# Design review: a nanobody against an HPt domain-containing protein

Target, a bacterial HPt domain-containing protein: MNELKYDIKKIVEFLGGGIDETIIASLIGIFVSSVNDEFPAFAEAVAADDRSAIHKIGHKLKGSSANLGFEYFRKLCEDLEQHARNDLDFDYKAAFEQLGTEKQSIEEWFDSVKADYGL

Starting nanobody, numbered sequentially along the chain: QVQLVESGGGLVQAGGSLRLSCAASRRTDGAYYFAWFRQAPGKEREFVAKIFTIVDIATYGDSVKGRFTISRDKGKNTVYLQMDSLKPEDTAVYYCAALVDFFDSTEVDDYNYWGQGTQVTVSS

The predicted pose of the binder on its target:
Amino acid sequence: MNELKYDIKKIVEFLGGGIDETIIASLIGIFVSSVNDEFPAFAEAVAADDRSAIHKIGHKLKGSSANLGFEYFRKLCEDLEQHARNDLDFDYKAAFEQLGTEKQSIEEWFDSVKADYGL
Amino acid sequence: QVQLVESGGGLVQAGGSLRLSCAASRRTDGAYYFAWFRQAPGKEREFVAKIFTIVDIATYGDSVKGRFTISRDKGKNTVYLQMDSLKPEDTAVYYCAALVDFFDSTEVDDYNYWGQGTQVTVSS
Repeated sequence: MNELKYDIKKIVEFLGGGIDETIIASLIGIFVSSVNDEFPAFAEAVAADDRSAIHKIGHKLKGSSANLGFEYFRKLCEDLEQHARNDLDFDYKAAFEQLGTEKQSIEEWFDSVKADYGL
Repeated sequence: QVQLVESGGGLVQAGGSLRLSCAASRRTDGAYYFAWFRQAPGKEREFVAKIFTIVDIATYGDSVKGRFTISRDKGKNTVYLQMDSLKPEDTAVYYCAALVDFFDSTEVDDYNYWGQGTQVTVSS
């Protein structure tokens, strides 16, 4: 698994700097909540080989992760989205499993730091 | 529901300036992005500028970078597009749009709410 280092200060830099880290922590919380809300439907779409649903959910989570510069998560979503959009044979299950692993890595990291921001 | 009303369009000479306004309903606190799009005659609606409401960070289409500035006044629920150094190619109907979901996008189909548009005409 390709594990990316996460750092609120790097996300501040990604967004152009000069942003309160507490605001960034709140945005990460919104991202994690959004992913958790979509993930059951995404899993069902992958299990059913529902290309339309894979495309739509992948597109949304690609955009959500792009807000905060979670680049590996974004790339995995993009791969799922683009293959499904073009109705291509692709190991959607394996790609989704990788996405699930990356989701968990982000969540575990955020859980480890969120108390520093009153979350 | 979010309602968006554009104003400030009109006729202007090339090299001139205009400032567009987009008055948004009370429910704009649910929107993560406000954006301006434009549609020239016979063309598809294209992205012009967007502002991420949480941190007021702006992004611009390549054709308008350095000439246009998006900003907002949270107290008035109003989004602005300052258009400087206008060119005849900027002639279009300009639309304000809002995206209420937490994801970054410049695609027309991703935006939830739209204004009726305001005409900008740049004469040579």

All structures and outcomes here were predicted by computation, and none was measured experimentally.

## Variant 1

Given F to K at position 52 and F to L at position 102, the binder was predicted to bind far worse than the starting design, which remained the baseline. Binder F52 in CDR2 had rested against target L27, and F102 in CDR3 against target I30, F31 and N67. No reliable pose emerged, so the new contacts were unknown.

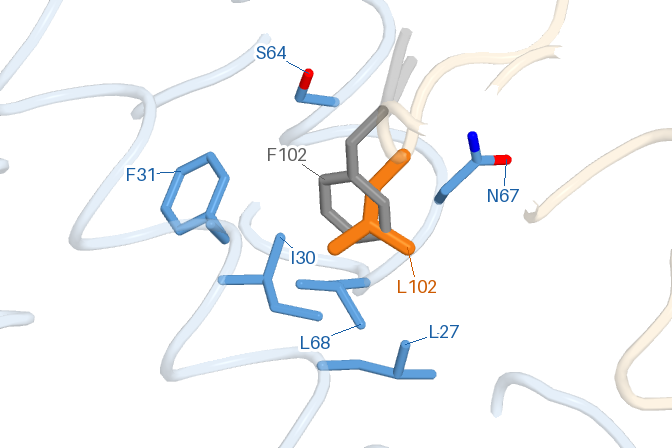
F to L at position 102, old side chain gray and new orange, with target L27, I30, F31, S64, N67 and L68 in blue. The close-ups each come from a single predicted structure, whose polar contacts are dashed; the text goes by what most predictions agree on, which may be fewer bonds.

## Variant 2

Modelling indicated that F to Y at position 102 and E to S at position 107 weakened the interface. Binder Y102 kept the ring's packing and the backbone hydrogen bond to target S64, while S107 lost a marginal contact with target H59. The added hydroxyl may have suited its partly nonpolar surroundings poorly.

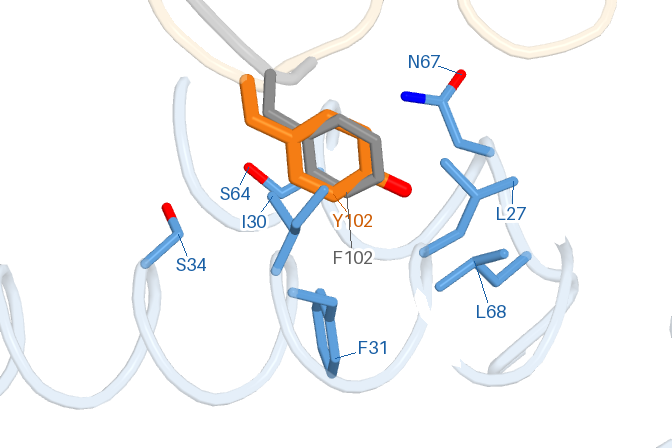
F to Y at position 102, with target I30, F31, S64 and N67.

## Variant 3

With Y to N at position 32 and D to S at position 104 in place, the binder was expected to bind worse. Binder N32 lost tyrosine's faint contact with target I30. Binder S104 retained the backbone hydrogen bonds to target G63 and N67, so the contacts explained little of the decline.

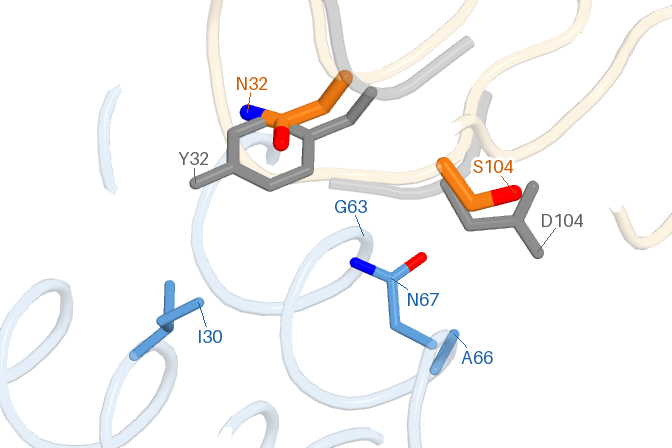
D to S at position 104 and Y to N at position 32, with target I30, G63, A66 and N67.

## Variant 4

For F to L at position 102 and E to L at position 107, the prediction was a setback. Binder L102 reached target L27 but lost target F31, and its backbone hydrogen bond moved from target S64 to N67. Binder L107 and F103 gained packing against target H59, while binder F52, F103 and D110 lost packing against target L27, S64 and H59, respectively. The new contacts apparently did not compensate.

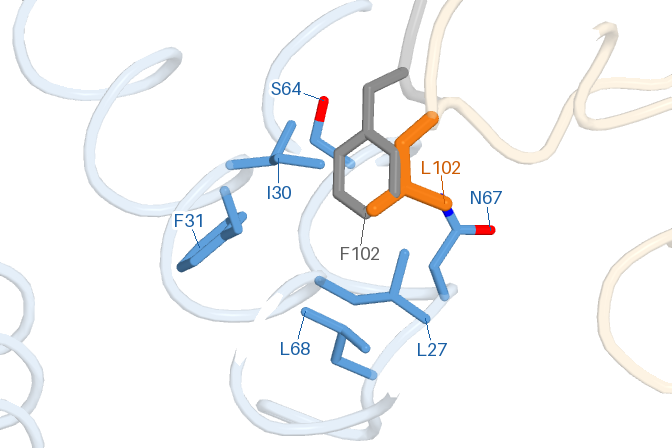
F to L at position 102, with target L27, I30, F31, S64 and N67.

## Variant 5

With I to L at position 54 and D to E at position 110, predicted affinity came out far behind the baseline. Binder I54 had touched target L27, and binder D110 had hydrogen-bonded to target H59. Both changes were conservative, suggesting that shape or length mattered, but the variant could not be placed reliably.

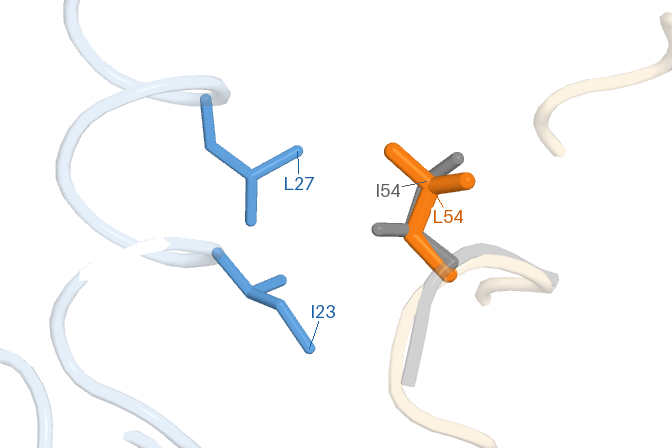
I to L at position 54, with target I23 and L27.

## Variant 6

Given G to S at position 30 and F to I at position 34, the binder was predicted to bind better, and this became the baseline. Neither CDR1 position touched the target steadily before or after, so direct contacts offered no explanation. An effect on the loop's shape was possible.

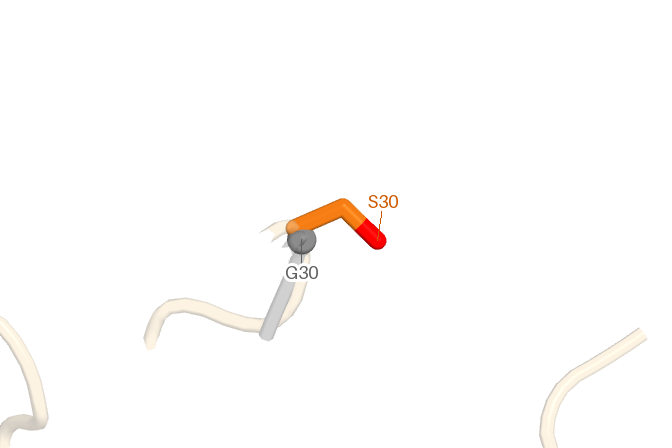
G to S at position 30, with no target residue close enough to draw.

## Variant 7

In the model, F to A at position 103 and D to E at position 110 greatly weakened the interface. Binder F103 had covered target K60, G63 and S64, whereas alanine reached only G63. Binder E110 kept the hydrogen bond to target H59 but lost its packing. Reduced coverage of this helix was a likely cause.

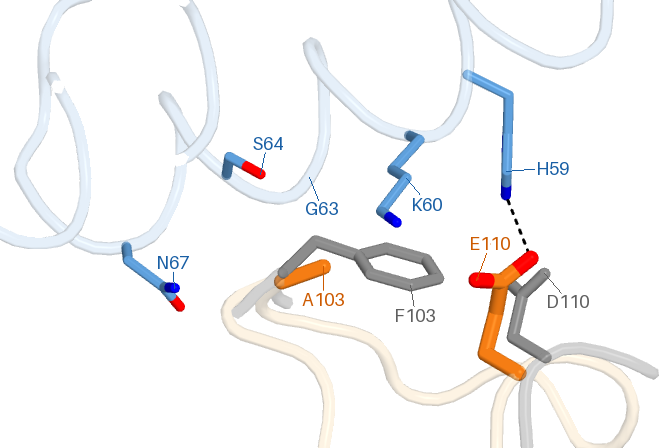
F to A at position 103 and D to E at position 110, with target H59, K60, G63 and S64.

## Variant 8

Carrying I to F at position 54 and F to Y at position 102, the binder was expected to bind worse. Binder F54 added target I23 and I30 to its L27 contact, but binder Y102 lacked the packing against target S64 and L68 seen in this baseline. Broader hydrophobic contact in CDR2 may not have offset a poorer CDR3 fit.

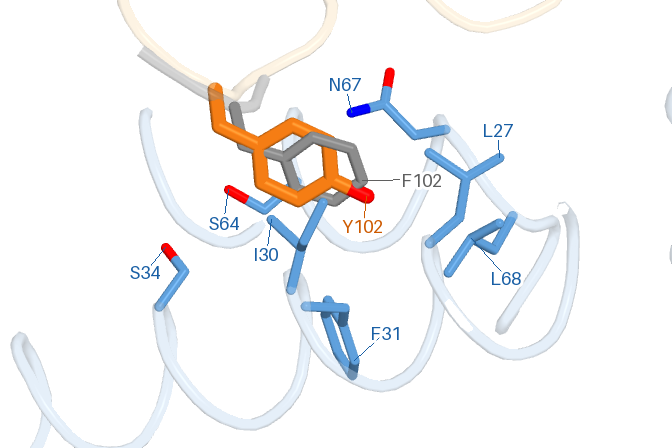
F to Y at position 102, with target I30, F31, S64, N67 and L68.

## Variant 9

The computed result of Y to L at position 33 and F to Y at position 52 was a large setback, with no dependable pose. Leucine could not supply the side-chain hydrogen bond from binder Y33 to target N67. Binder F52 had lain against target L27 and N67, where an extra hydroxyl might have fitted badly.

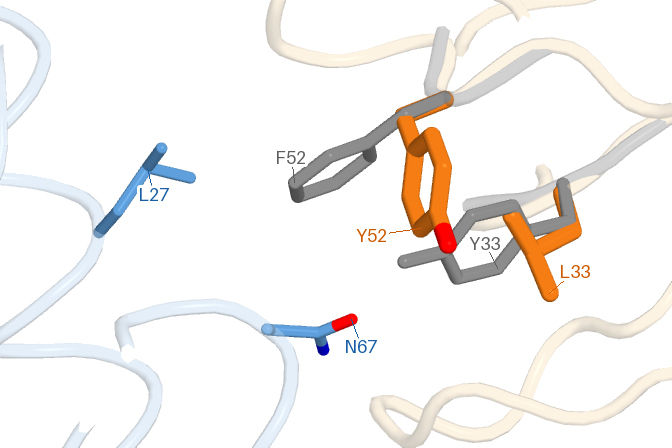
F to Y at position 52 and Y to L at position 33, laid onto the earlier pose, with target L27 and N67.

## Variant 10

With D to Y at position 104 and E to R at position 107, modelled affinity fell behind the baseline. Binder Y104 kept both backbone hydrogen bonds and added packing against target G63, while binder R107 settled against target H59. These gains did not explain the outcome; removing two negative charges near target H59 and K60 possibly contributed.

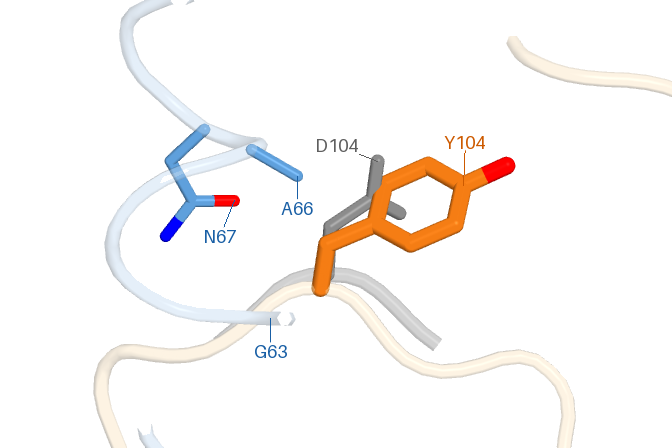
D to Y at position 104, with target G63, A66 and N67.

## Variant 11

Given Y to F at position 33, F to Y at position 103 and D to S at position 110, the binder was predicted to bind far worse. Binder F33 lost the hydrogen bond to target N67, and S110 lost hold of target H59. Binder Y103 gained a backbone hydrogen bond to target N67 but packed only against target K60. Binder D104 also lost both backbone hydrogen bonds, suggesting that CDR3 had shifted.

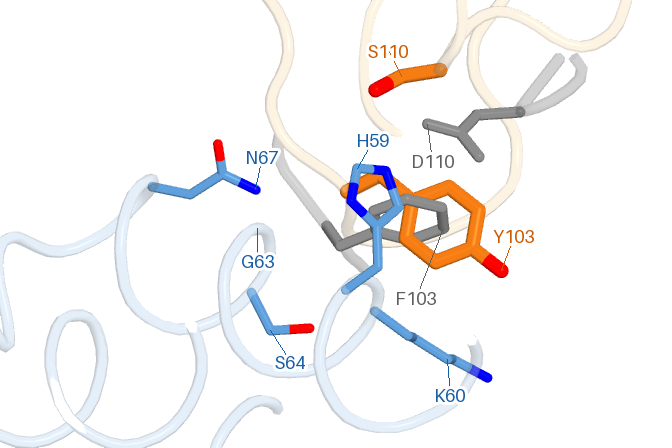
F to Y at position 103 and D to S at position 110, with target H59, K60, G63 and N67.

## Variant 12

Modelling indicated that F to Y at position 102, E to I at position 107 and D to Y at position 110 sharply weakened the interface. The changes altered the binder's most widely packed ring and both acidic residues beside target H59. Without a trustworthy pose, the cause stayed unresolved.

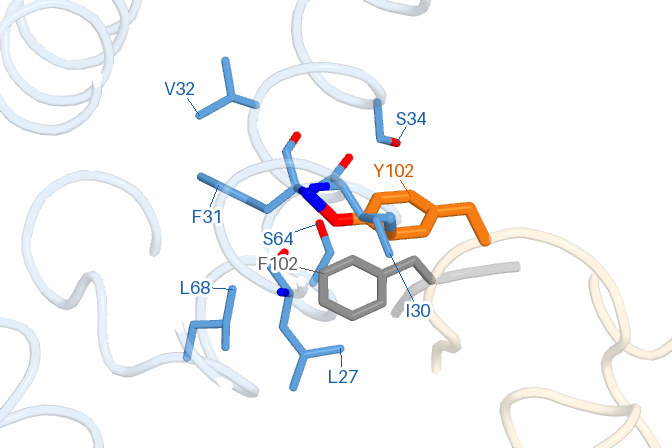
F to Y at position 102, with target I30, F31, S64 and L68.

## Variant 13

With F to R at position 52, F to T at position 103 and D to R at position 104 in place, the binder was expected to bind far worse. Its placement was uncertain. Replacing the rings that had covered target L27, K60 and G63 with charged or polar groups plausibly cost packing.

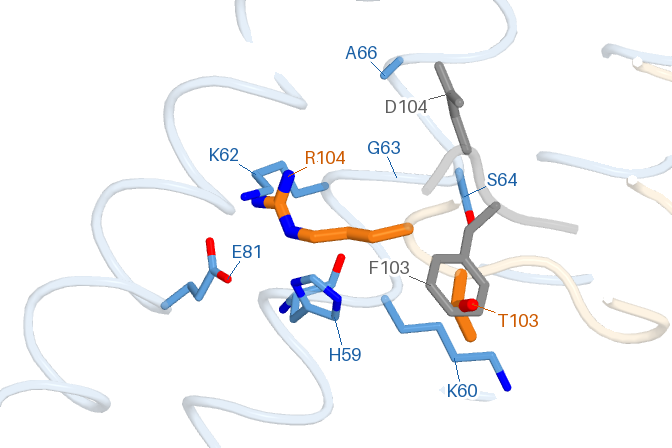
F to T at position 103 and D to R at position 104, laid onto the earlier pose, with target K60, G63, S64 and A66.

## Variant 14

For V to S at position 55 and T to S at position 106, the prediction was a large improvement, and both entered the baseline. Binder S55 touched target L15 where valine had touched I19, while binder position 106 made no steady contact either way. Binder F102 lost its packing against target F31 and its backbone hydrogen bond to target S64, so the contacts did not account for the gain.

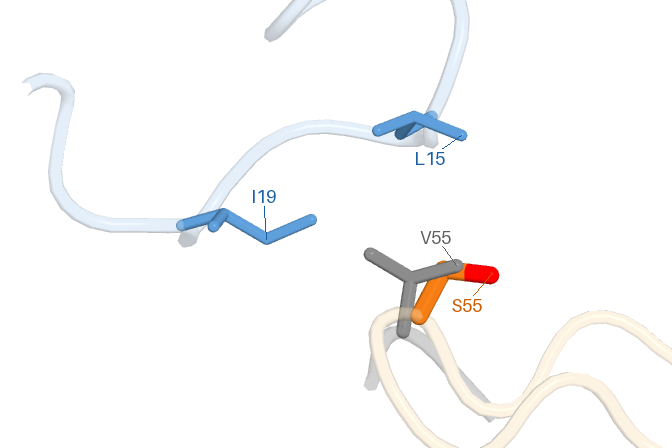
V to S at position 55, the old binder laid onto the new pose, with target L15 and I19.

## Variant 15

With S to V at position 55, F to M at position 103 and V to A at position 108, predicted affinity came out ahead, setting a new baseline. Binder V55 returned to target I19, flexible M103 covered target K60 and G63, and binder A108 made no steady contact. Binder Y32 and D101 gained packing against target I30 and K60, respectively. Binder F52 moved from target L15 to L27, and binder D104 stopped packing against target G63. The interface may have settled into a better overall fit.

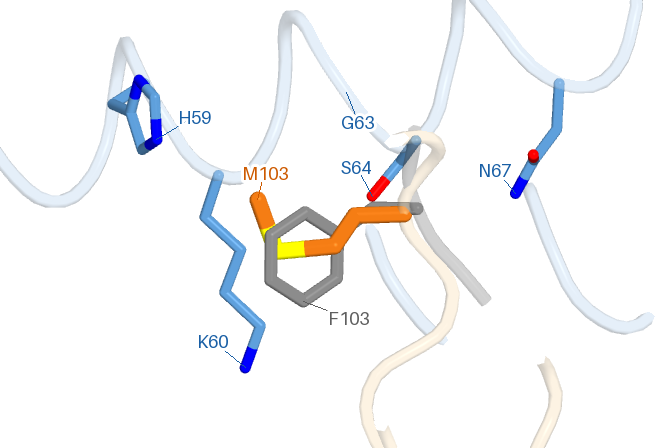
F to M at position 103, with target H59, K60, G63 and S64.

## Variant 16

In the model, Y to W at position 33 and F to L at position 102 greatly weakened the interface. Binder W33 still hydrogen-bonded to target N67. Binder L102 traded packing against target S64 and L68 for L27, adding a backbone hydrogen bond to target N67. Binder M103 gained target H59, but binder Y32 and F52 lost target I30 and N67, respectively. Altered side-chain shapes perhaps disturbed their neighbours.

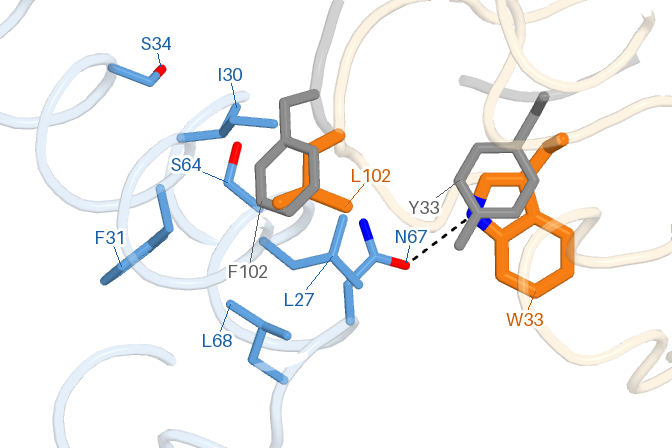
F to L at position 102 and Y to W at position 33, with target L27, I30, S64, N67 and L68.

## The resulting design and the target's preferences

Variant 15 was the best overall: QVQLVESGGGLVQAGGSLRLSCAASRRTDSAYYIAWFRQAPGKEREFVAKIFTIVDIATYGDSVKGRFTISRDKGKNTVYLQMDSLKPEDTAVYYCAALVDFMDSSEADDYNYWGQGTQVTVSS

It had a confidently modelled interface and was predicted to bind far better than the start. It carried G to S at position 30, F to I at position 34, F to M at position 103, T to S at position 106 and V to A at position 108. None was tested alone.

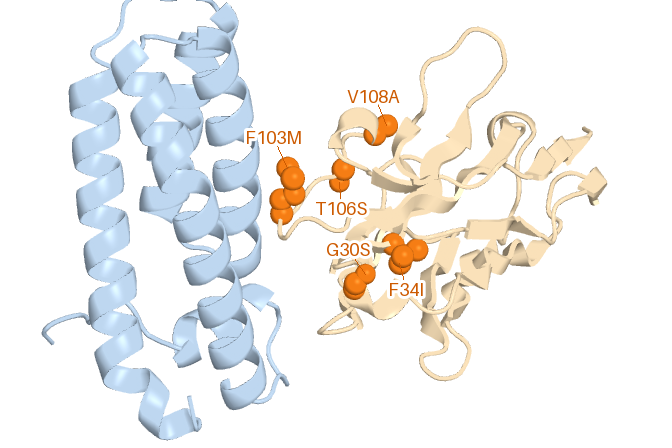
The final complex, target pale blue and binder pale orange, with side chains that differ from the start as orange spheres.

The predictions favored hydrophobic binder residues F52, I54, V55 and I57 over target L15, I19 and L27, although serine was also accommodated at position 55. They favored phenylalanine at binder position 102, which in the final design met target I30, F31, S64, N67 and L68, and a sizeable nonpolar side chain, methionine or phenylalanine, at position 103.

Around that packing, the favored polar contacts were hydrogen bonds from binder Y33 to target N67, from binder D110 to target H59, and from the binder D104 backbone to target G63 and N67. Binder D101, never changed, formed a salt bridge with target K60.

The predictions argued against leucine or tyrosine at binder position 102 and against the replacements tried for binder Y33, F52, I54, D104, E107 and D110, though each came with other changes. Every predicted improvement preserved those residues and included a change at a position without steady target contact.